# Tuning a minibinder against repressor protein CI

The surface of repressor protein CI covered by this binder has two helical patches, joined by a long loop rich in acidic residues. The binder is an 89-residue helical miniprotein that lies across all three regions.

Target sequence: MTMGEYIKQLRTEREWSQDELGKKVGVNRAAVQKWEKGSVENIKRTTIKKLSDVFGVSPCDLMKWDEEPEQTDPINLIKEKYGSDTYELIALFSKLNEKGKSKILEELSDMVQLQKYTEPVKRDAQKMA

Starting binder: SLKEIKSLLKKVLDESSKAKSDEEIKKIIKKYKEKIKKEMRETLDYLYKNDGTDEEFEILAIYRIGFYGYAKDVSNENYYLLKFVVDNN

Predicted structure:
């Protein structure tokens, strides 16, 4: 059972219209309709809390926050939060044997001792306003 | 709590780094999986109840995606992806 299907079940058990549910949680009927059709990715956290309170179910149960997500994408998560350079560094390092890892760590250790590789990036020639 | 989740994930990573095969890693993950799931569930409900910050919700999501990514595929890449998110949050 999806989150949208669960919201519809909880609403219909109480004989509420989509408009009535919307009024109870501070959204319009169209938002409730979208949720019940499966568009649940962008529900505000405050609205999730109100739905949880109104239906008397935990946020985890309401969201069908499964023990194991059907799809995970840690690569896109790392790229989005930390940048593609960070992902590429992790991916290349993971391919190295212990000799290769030791070599790269030694070179990085030498580089971090050099001010030219650790100093803040200089704001440049066009003059900062 | 996010702190307890981080502690459990560190144990998985530490034991996995000493494992001699993928089958040993899968056993390690199975050993901790129920405790991690329970702690993640309790943390999510706590953050909603106590008006958790955007950062707290983001860290929880990152831990969850990193852990289940590694649990589905115990590759070196996914090990280091999980390690990175744990060490930096």
């Amino acid at each position: 059972m999806t989150m949208g299907e669960y919201i519809k079940q909880l609403r219909t058990e109480r004989e509420w219209s989509q408009d009535e549910l919307g009024k109870k949680v501070g959204v319009n009927r169209a938002a409730v309709q979208k949720w019940e059709k499966g568009s649940v990715e962008n529900i505000k956290r405050t609205t999730i809390k109100k739905l949880s309170d109104v239906f008397g179910v935990s946020p985890c149960d309401l969201m069908k926050w499964d023990e194991e997500p059907e799809q995970t994408d840690p690569i896109n998560l790392i790229k989005e939060k930390y940048g593609s350079d960070t992902y590429e560094l992790i991916a290349l390092f993971s391919k190295l044997n212990e000799k290769g890892k030791s070599k790269i760590l030694e070179e990085l250790s030498d580089m971090v001792q050099l001010q030219k590789y650790t100093e803040p990036v200089k704001r440049d020639a066009q003059k900062m306003a | 709590s996010l702190k307890e989740i981080k502690s459990l994930l560190k144990k998985v990573l530490d034991e996995s780094s000493k494992a001699k095969s993928d089958e040993e890693i899968k056993k390690i993950i199975k050993k901790y999986k129920e405790k991690i799931k329970k702690e993640m569930r309790e943390t999510l409900d706590y953050l909603y109840k106590n008006d958790g910050t955007d950062e707290e919700f983001e860290i929880l999501a990152i831990y969850r995606i990193g852990f289940y990514g590694y649990a589905k595929d115990v590759s070196n890449e996914n090990y280091y992806l999980l390690k990175f998110v744990v060490d930096n949050n």

At the outset, binder helices 2 and 3 meet the first patch, around target R45, and the loop, around target C60 and W65. Helices 3 and 4 cover the second patch, from target P74 to K101.

Every structure and effect described here comes from a computer model's assessment of the interface, not from measurement. Each mutant is made from, and compared with, the current lead, meaning the best design so far. Substitutions are always in the binder.

## 1. I62D

The predicted effect of I62D is positive. On helix 3, isoleucine rests against target L77 and K81. Aspartate keeps the L77 contact and forms a salt bridge with K81, so charge pairing probably explains the gain. Elsewhere, binder L81 reaches target I75, while binder N89 loses its hydrogen bond to target Y82. This mutant becomes the current lead.

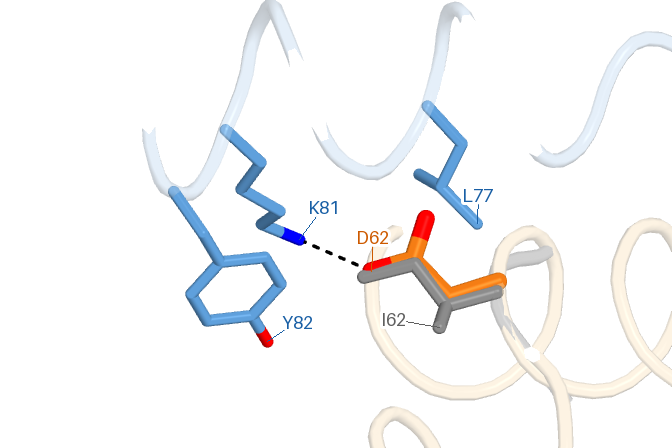
I62D beside target L77, K81 and Y82, with the old side chain in gray, the new one in orange and target residues in blue. The close-ups each come from a single predicted structure, whose polar contacts are dashed; only those that persist from model to model count as bonds in the text.

## 2. K33E, R41L and K49R

Together, these helix 2 substitutions have a negative predicted effect. Reversing the charge at position 33 removes a salt bridge to target E68. Leucine at 41 still touches the loop but gives up arginine's salt bridges to target D61 and D66, while binder position 49 stays peripheral. Losing positive charge beside an acidic loop is a plausible cause, though no substitution is tested alone.

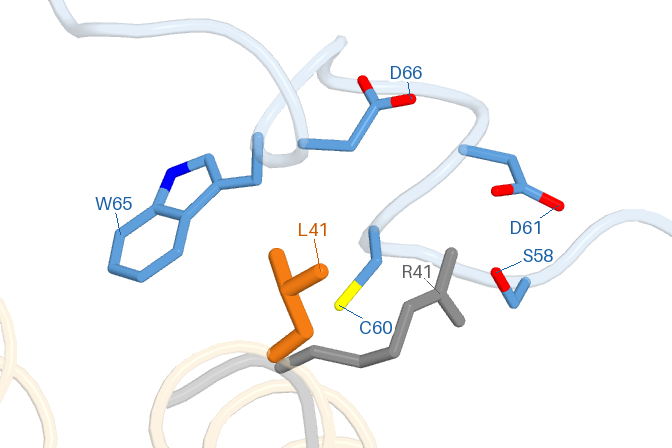
R41L with target S58, C60, D61, W65 and D66.

## 3. G66L

G66L has a positive predicted effect. Glycine at this helix 3 position makes no lasting contact, whereas leucine reaches target P74 and L77. Binder I65 lets go of P74, but covering this nonpolar spot with a new side chain seems to be worth the trade. G66L joins I62D in the current lead.

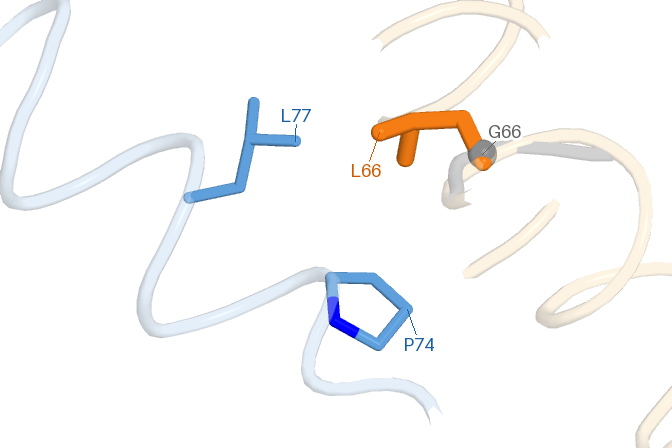
G66L with target P74 and L77.

## 4. F57N

For F57N, the predicted effect is negative. The phenylalanine ring on helix 3 lies against target R45, which asparagine only grazes. The salt bridge from binder D54 to that arginine also disappears. The ring may both cover R45 and hold it in place for its partner.

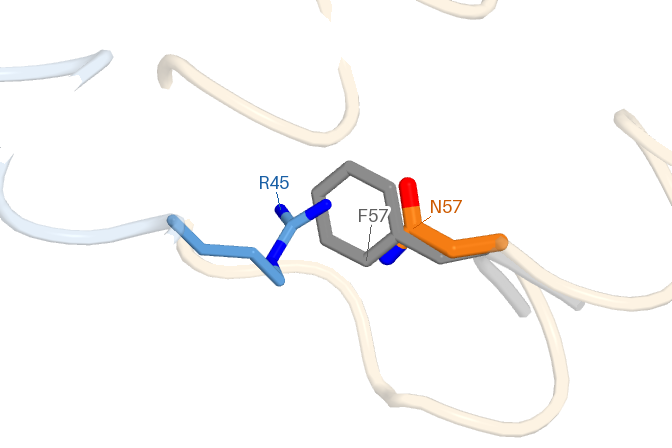
F57N beside target R45.

## 5. K49S, Y80E and V85Y

The predicted effect of this trio is positive. On helix 4, glutamate at 80 keeps tyrosine's contacts with target F93 and S94 and makes a salt bridge to K101. Valine at 85 hardly reaches the target, but tyrosine settles against its L77, I78, K81 and Y82, with a hydrogen bond to K81. Binder position 49 remains marginal.

Either helix 4 change could account for the gain, which comes despite a lost salt bridge between binder D51 and target K49. All three substitutions are carried forward.

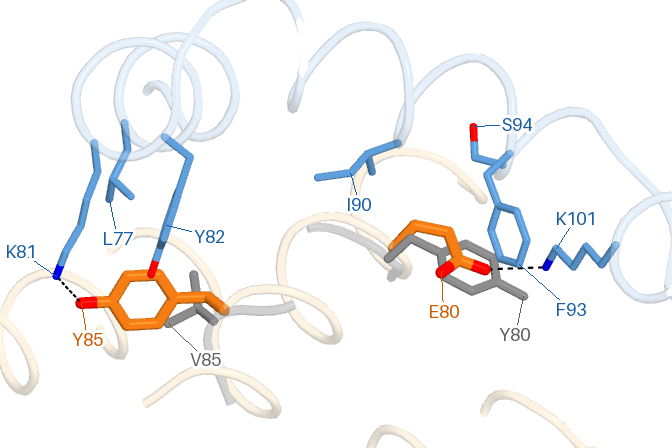
Y80E and V85Y with target L77, K81, Y82, I90, F93, S94 and K101.

## 6. E77R, E80L and N89Q

This combination is neutral in the prediction, so the current lead stays. Arginine at 77 touches target I75 and Y87 without glutamate's hydrogen bond to Y87. Leucine at 80 trades the salt bridge with target K101 for contact with I90, and glutamine at 89 bonds to target Y82, as asparagine does in the current lead. New packing may offset the lost polar contacts.

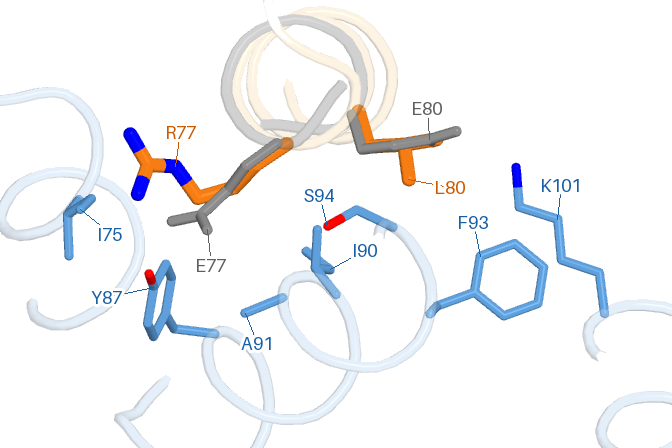
E80L and E77R with target I75, Y87, I90, A91, F93, S94 and K101.

## 7. L81F

L81F leaves the prediction essentially unchanged. Leucine on helix 4 sits among target P74, I75, I78, Y87 and I90, and phenylalanine keeps all but P74. Binder E77 also loses its hold on target Y87. This hydrophobic site appears to accept a ring without rewarding it, and leucine stays.

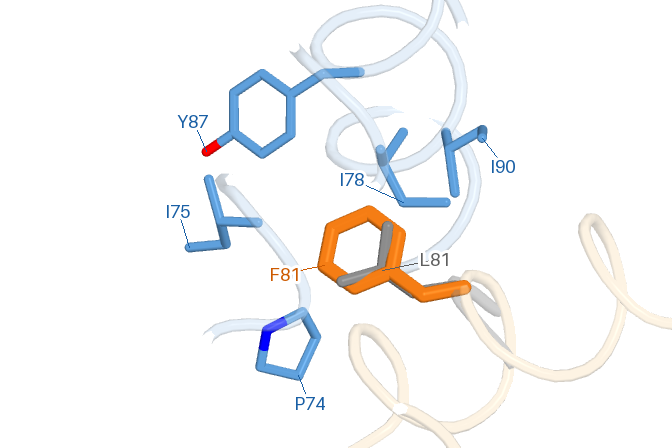
L81F among target P74, I75, I78, Y87 and I90.

## 8. D45T, F57L and Y85A

Here the predicted effect is negative. Binder D45, on helix 2, touches target P59 and hydrogen-bonds to S58 and the backbone of C60; threonine keeps none of this. Alanine at 85 likewise loses all of tyrosine's contacts, while leucine at 57 still meets target R45. Positions 45 and 85 are the likelier culprits, but their shares cannot be separated.

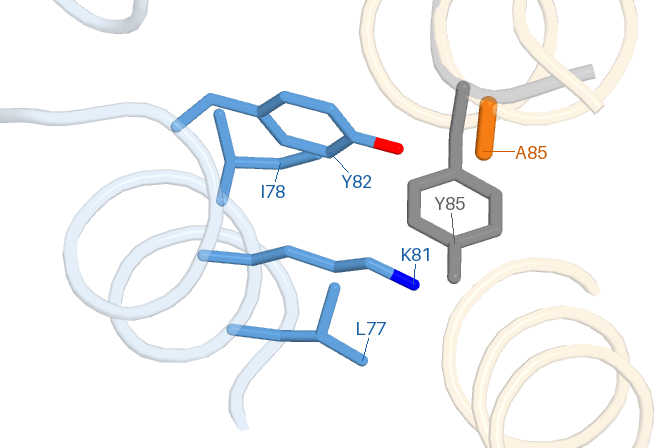
Y85A with target L77, I78, K81 and Y82.

## 9. F84V

The predicted effect of F84V is neutral. Phenylalanine on helix 4 spans target Y82, T86 and I90, while valine reaches only I90. Binder Y85 also loses its hydrogen bond to target K81. The contacts do not explain why these losses are tolerated, and the current lead keeps phenylalanine.

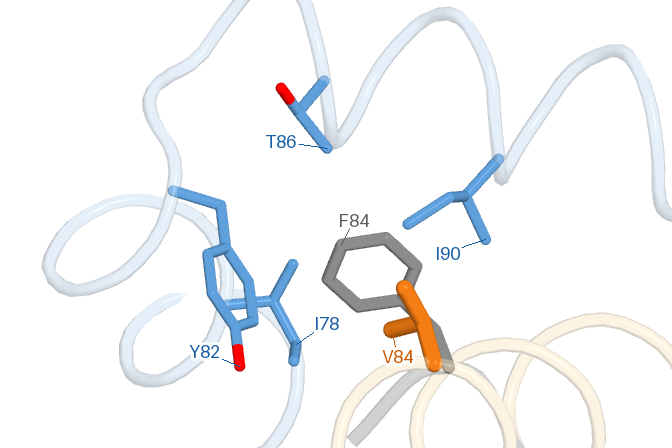
F84V with target I78, Y82, T86 and I90.

## 10. Y48F, N78S and E80Y

These substitutions make no clear predicted difference and are not kept. Phenylalanine at binder position 48 retains contact with target R45, I48, P59 and M63, suggesting that the hydroxyl is dispensable. Serine at 78 drops a glancing contact with target P74. Tyrosine at 80 lies along target K101 in place of the salt bridge, a hint that V85Y may have mattered more in mutant 5.

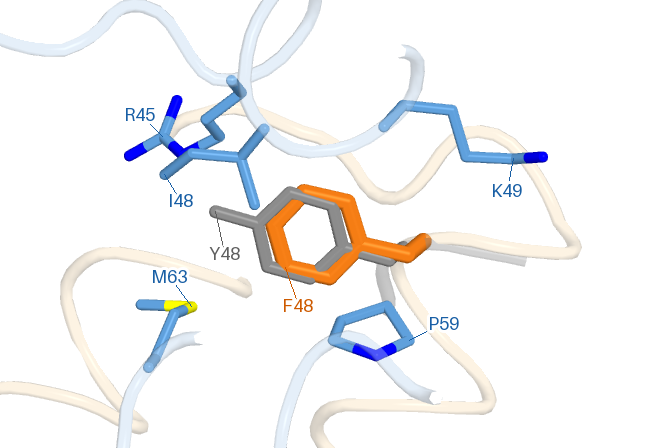
Y48F with target R45, I48, K49, P59 and M63.

## 11. E58I

E58I has a neutral predicted effect. Glutamate on helix 3 forms a salt bridge with target K81, and isoleucine has no stable partner on the target. Binder D62 also pairs with that lysine, which may make E58 redundant.

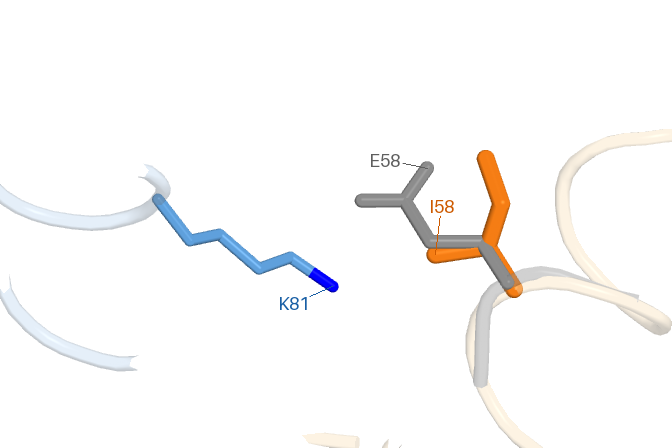
E58I beside target K81.

## 12. E77K

With E77K, the prediction holds level. Lysine touches and hydrogen-bonds to target Y87, as glutamate does, and also reaches A91. Tolerance of a full reversal suggests that charge matters little at this helix 4 position.

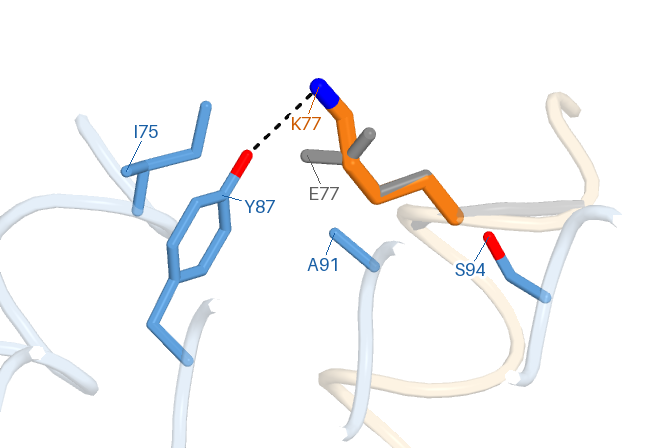
E77K with target I75, Y87, A91 and S94.

## 13. Y85F

The predicted effect of Y85F is neutral. Removing the hydroxyl ends the hydrogen bond to target K81, and contacts with L77 and I78 fade too. The ring still rests on target K81 and Y82, which may be the more useful part of its job.

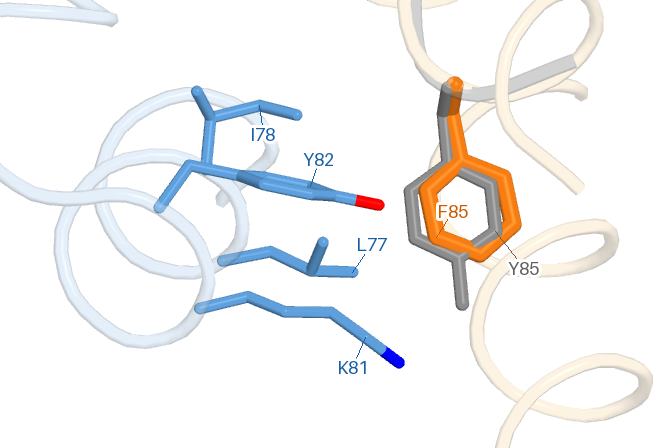
Y85F with target L77, I78, K81 and Y82.

## 14. K33A, D45G and E80Q

This mutant has a negative predicted effect. Alanine at 33 and glutamine at 80 lose the salt bridges to target E68 and K101, respectively. Glycine at 45 abandons target S58, P59 and C60, and could also loosen helix 2. Since other mutants shed the K101 bridge without clear cost, suspicion falls more on positions 33 and 45.

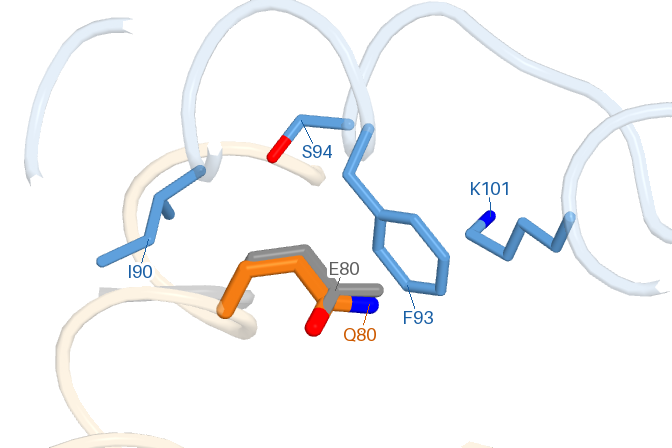
E80Q with target I90, F93, S94 and K101.

## 15. D45R

On its own, D45R has a negative predicted effect. Arginine loses the hydrogen bonds to target S58 and the C60 backbone, along with the P59 contact. A short, negatively charged side chain suits the exposed backbone NH groups at the start of a helix, where C60 sits. That fit probably explains why aspartate is preferred, and it agrees with mutants 8 and 14.

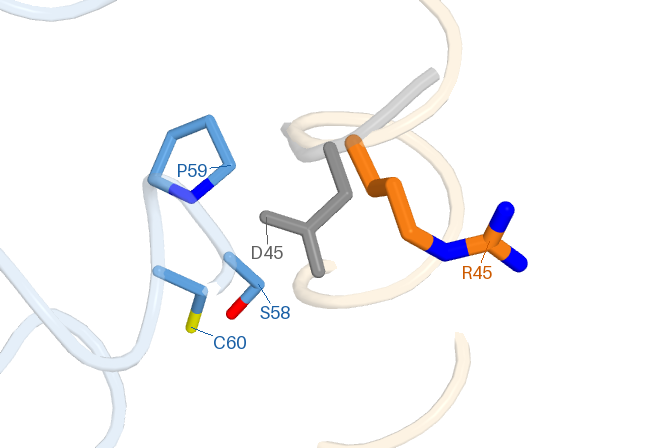
D45R with target S58, P59 and C60.

## 16. F57W, N76V and F84Y

The combined predicted effect is negative. Each new side chain keeps its predecessor's target partners: R45 for position 57, S94 for 76, and Y82, T86 and I90 for 84. Binder D45 loses its hydrogen bond to target S58, but other contacts appear, including binder M40 with target W65. The contacts offer no clear explanation.

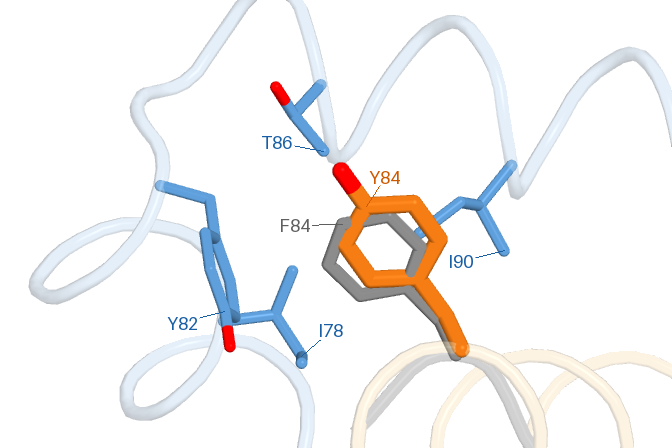
F84Y with target I78, Y82, T86 and I90.

## 17. E77A

E77A is predicted to be neutral. Alanine gives up both packing and hydrogen bonding with target Y87 and merely brushes S94. Alongside the lysine and arginine variants, this suggests that binder position 77 contributes little.

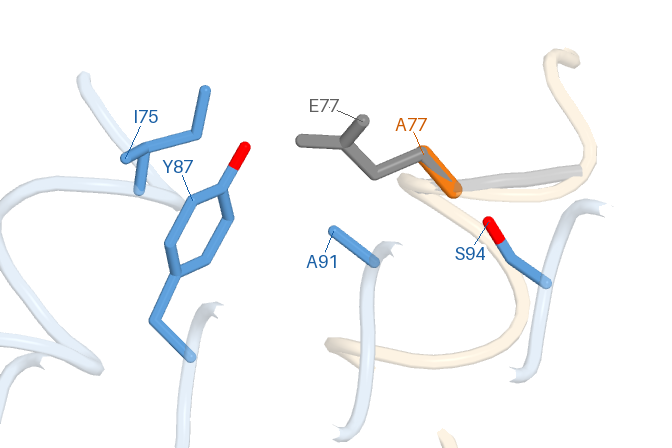
E77A with target I75, Y87, A91 and S94.

## 18. R64Q

R64Q gives a negative predicted effect. Arginine on helix 3 lies against target W65 and P69 and hydrogen-bonds to the backbone of W65 and E67. Glutamine keeps the packing and bonds to the backbone of D66 and E67.

Nearby, binder R41 loses its salt bridge to target D66, binder D45 its bond to target S58, and binder L60 its contact with target W65. Although some new contacts form, arginine's reach and charge may hold this acidic loop in a better arrangement.

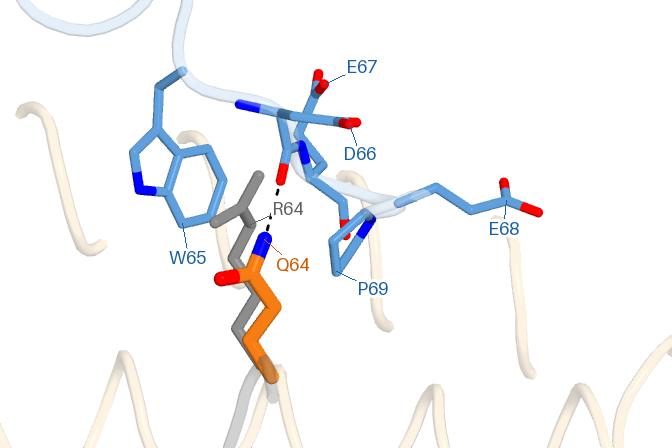
R64Q with target W65, D66, E67, E68 and P69.

## 19. D54S

The predicted effect of D54S is neutral, and the current lead stands. Serine on helix 3 replaces aspartate's salt bridge to target R45 with a hydrogen bond. An uncharged polar partner appears to be enough here.

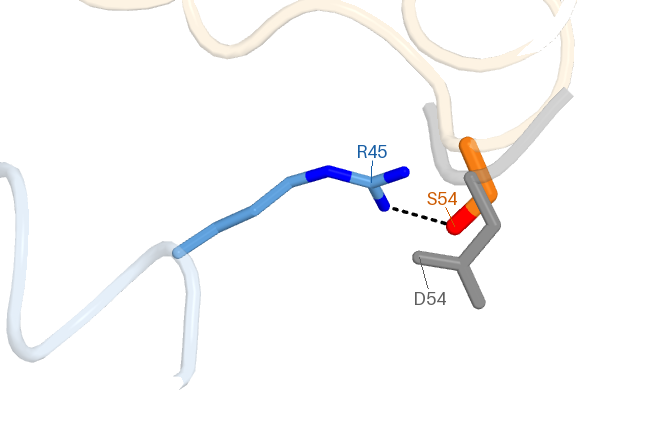
D54S beside target R45.

## The final design

The best design is mutant 5, which carries K49S, I62D, G66L, Y80E and V85Y. Their combined predicted effect relative to the start is large and positive, and the interface is modelled with confidence.

Final binder: SLKEIKSLLKKVLDESSKAKSDEEIKKIIKKYKEKIKKEMRETLDYLYSNDGTDEEFEILADYRILFYGYAKDVSNENYELLKFYVDNN

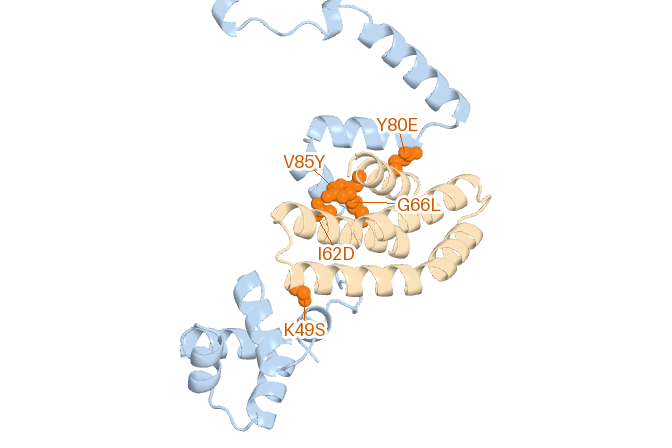
The final complex, with the target in pale blue, the binder in pale orange and side chains that differ from the start as orange spheres.

## What this target wants from a binder

Along the target's loop, the predictions favor aspartate at binder position 45, bonded to target S58 and C60, and arginine at 64, bonded to the loop backbone. Positive charges at binder positions 33 and 41 also look useful, though that evidence comes only from combined substitutions. Beside target R45, the favored arrangement has phenylalanine at 57, an aromatic ring at 48 and a small polar partner at 54.

On the second helical patch, the predictions favor aspartate at 62 to pair with target K81 and leucine at 66 to cover target P74 and L77. Leucine and phenylalanine serve about equally at binder position 81, and an aromatic ring at 85 probably helps. Binder positions 58, 77, 80 and 84 appear more forgiving.

The changes to avoid, by these predictions, are replacing binder D45, swapping R64 for glutamine, putting a small polar residue at 57 and, less certainly, stripping positive charge from beside the acidic loop or cutting position 85 down to alanine.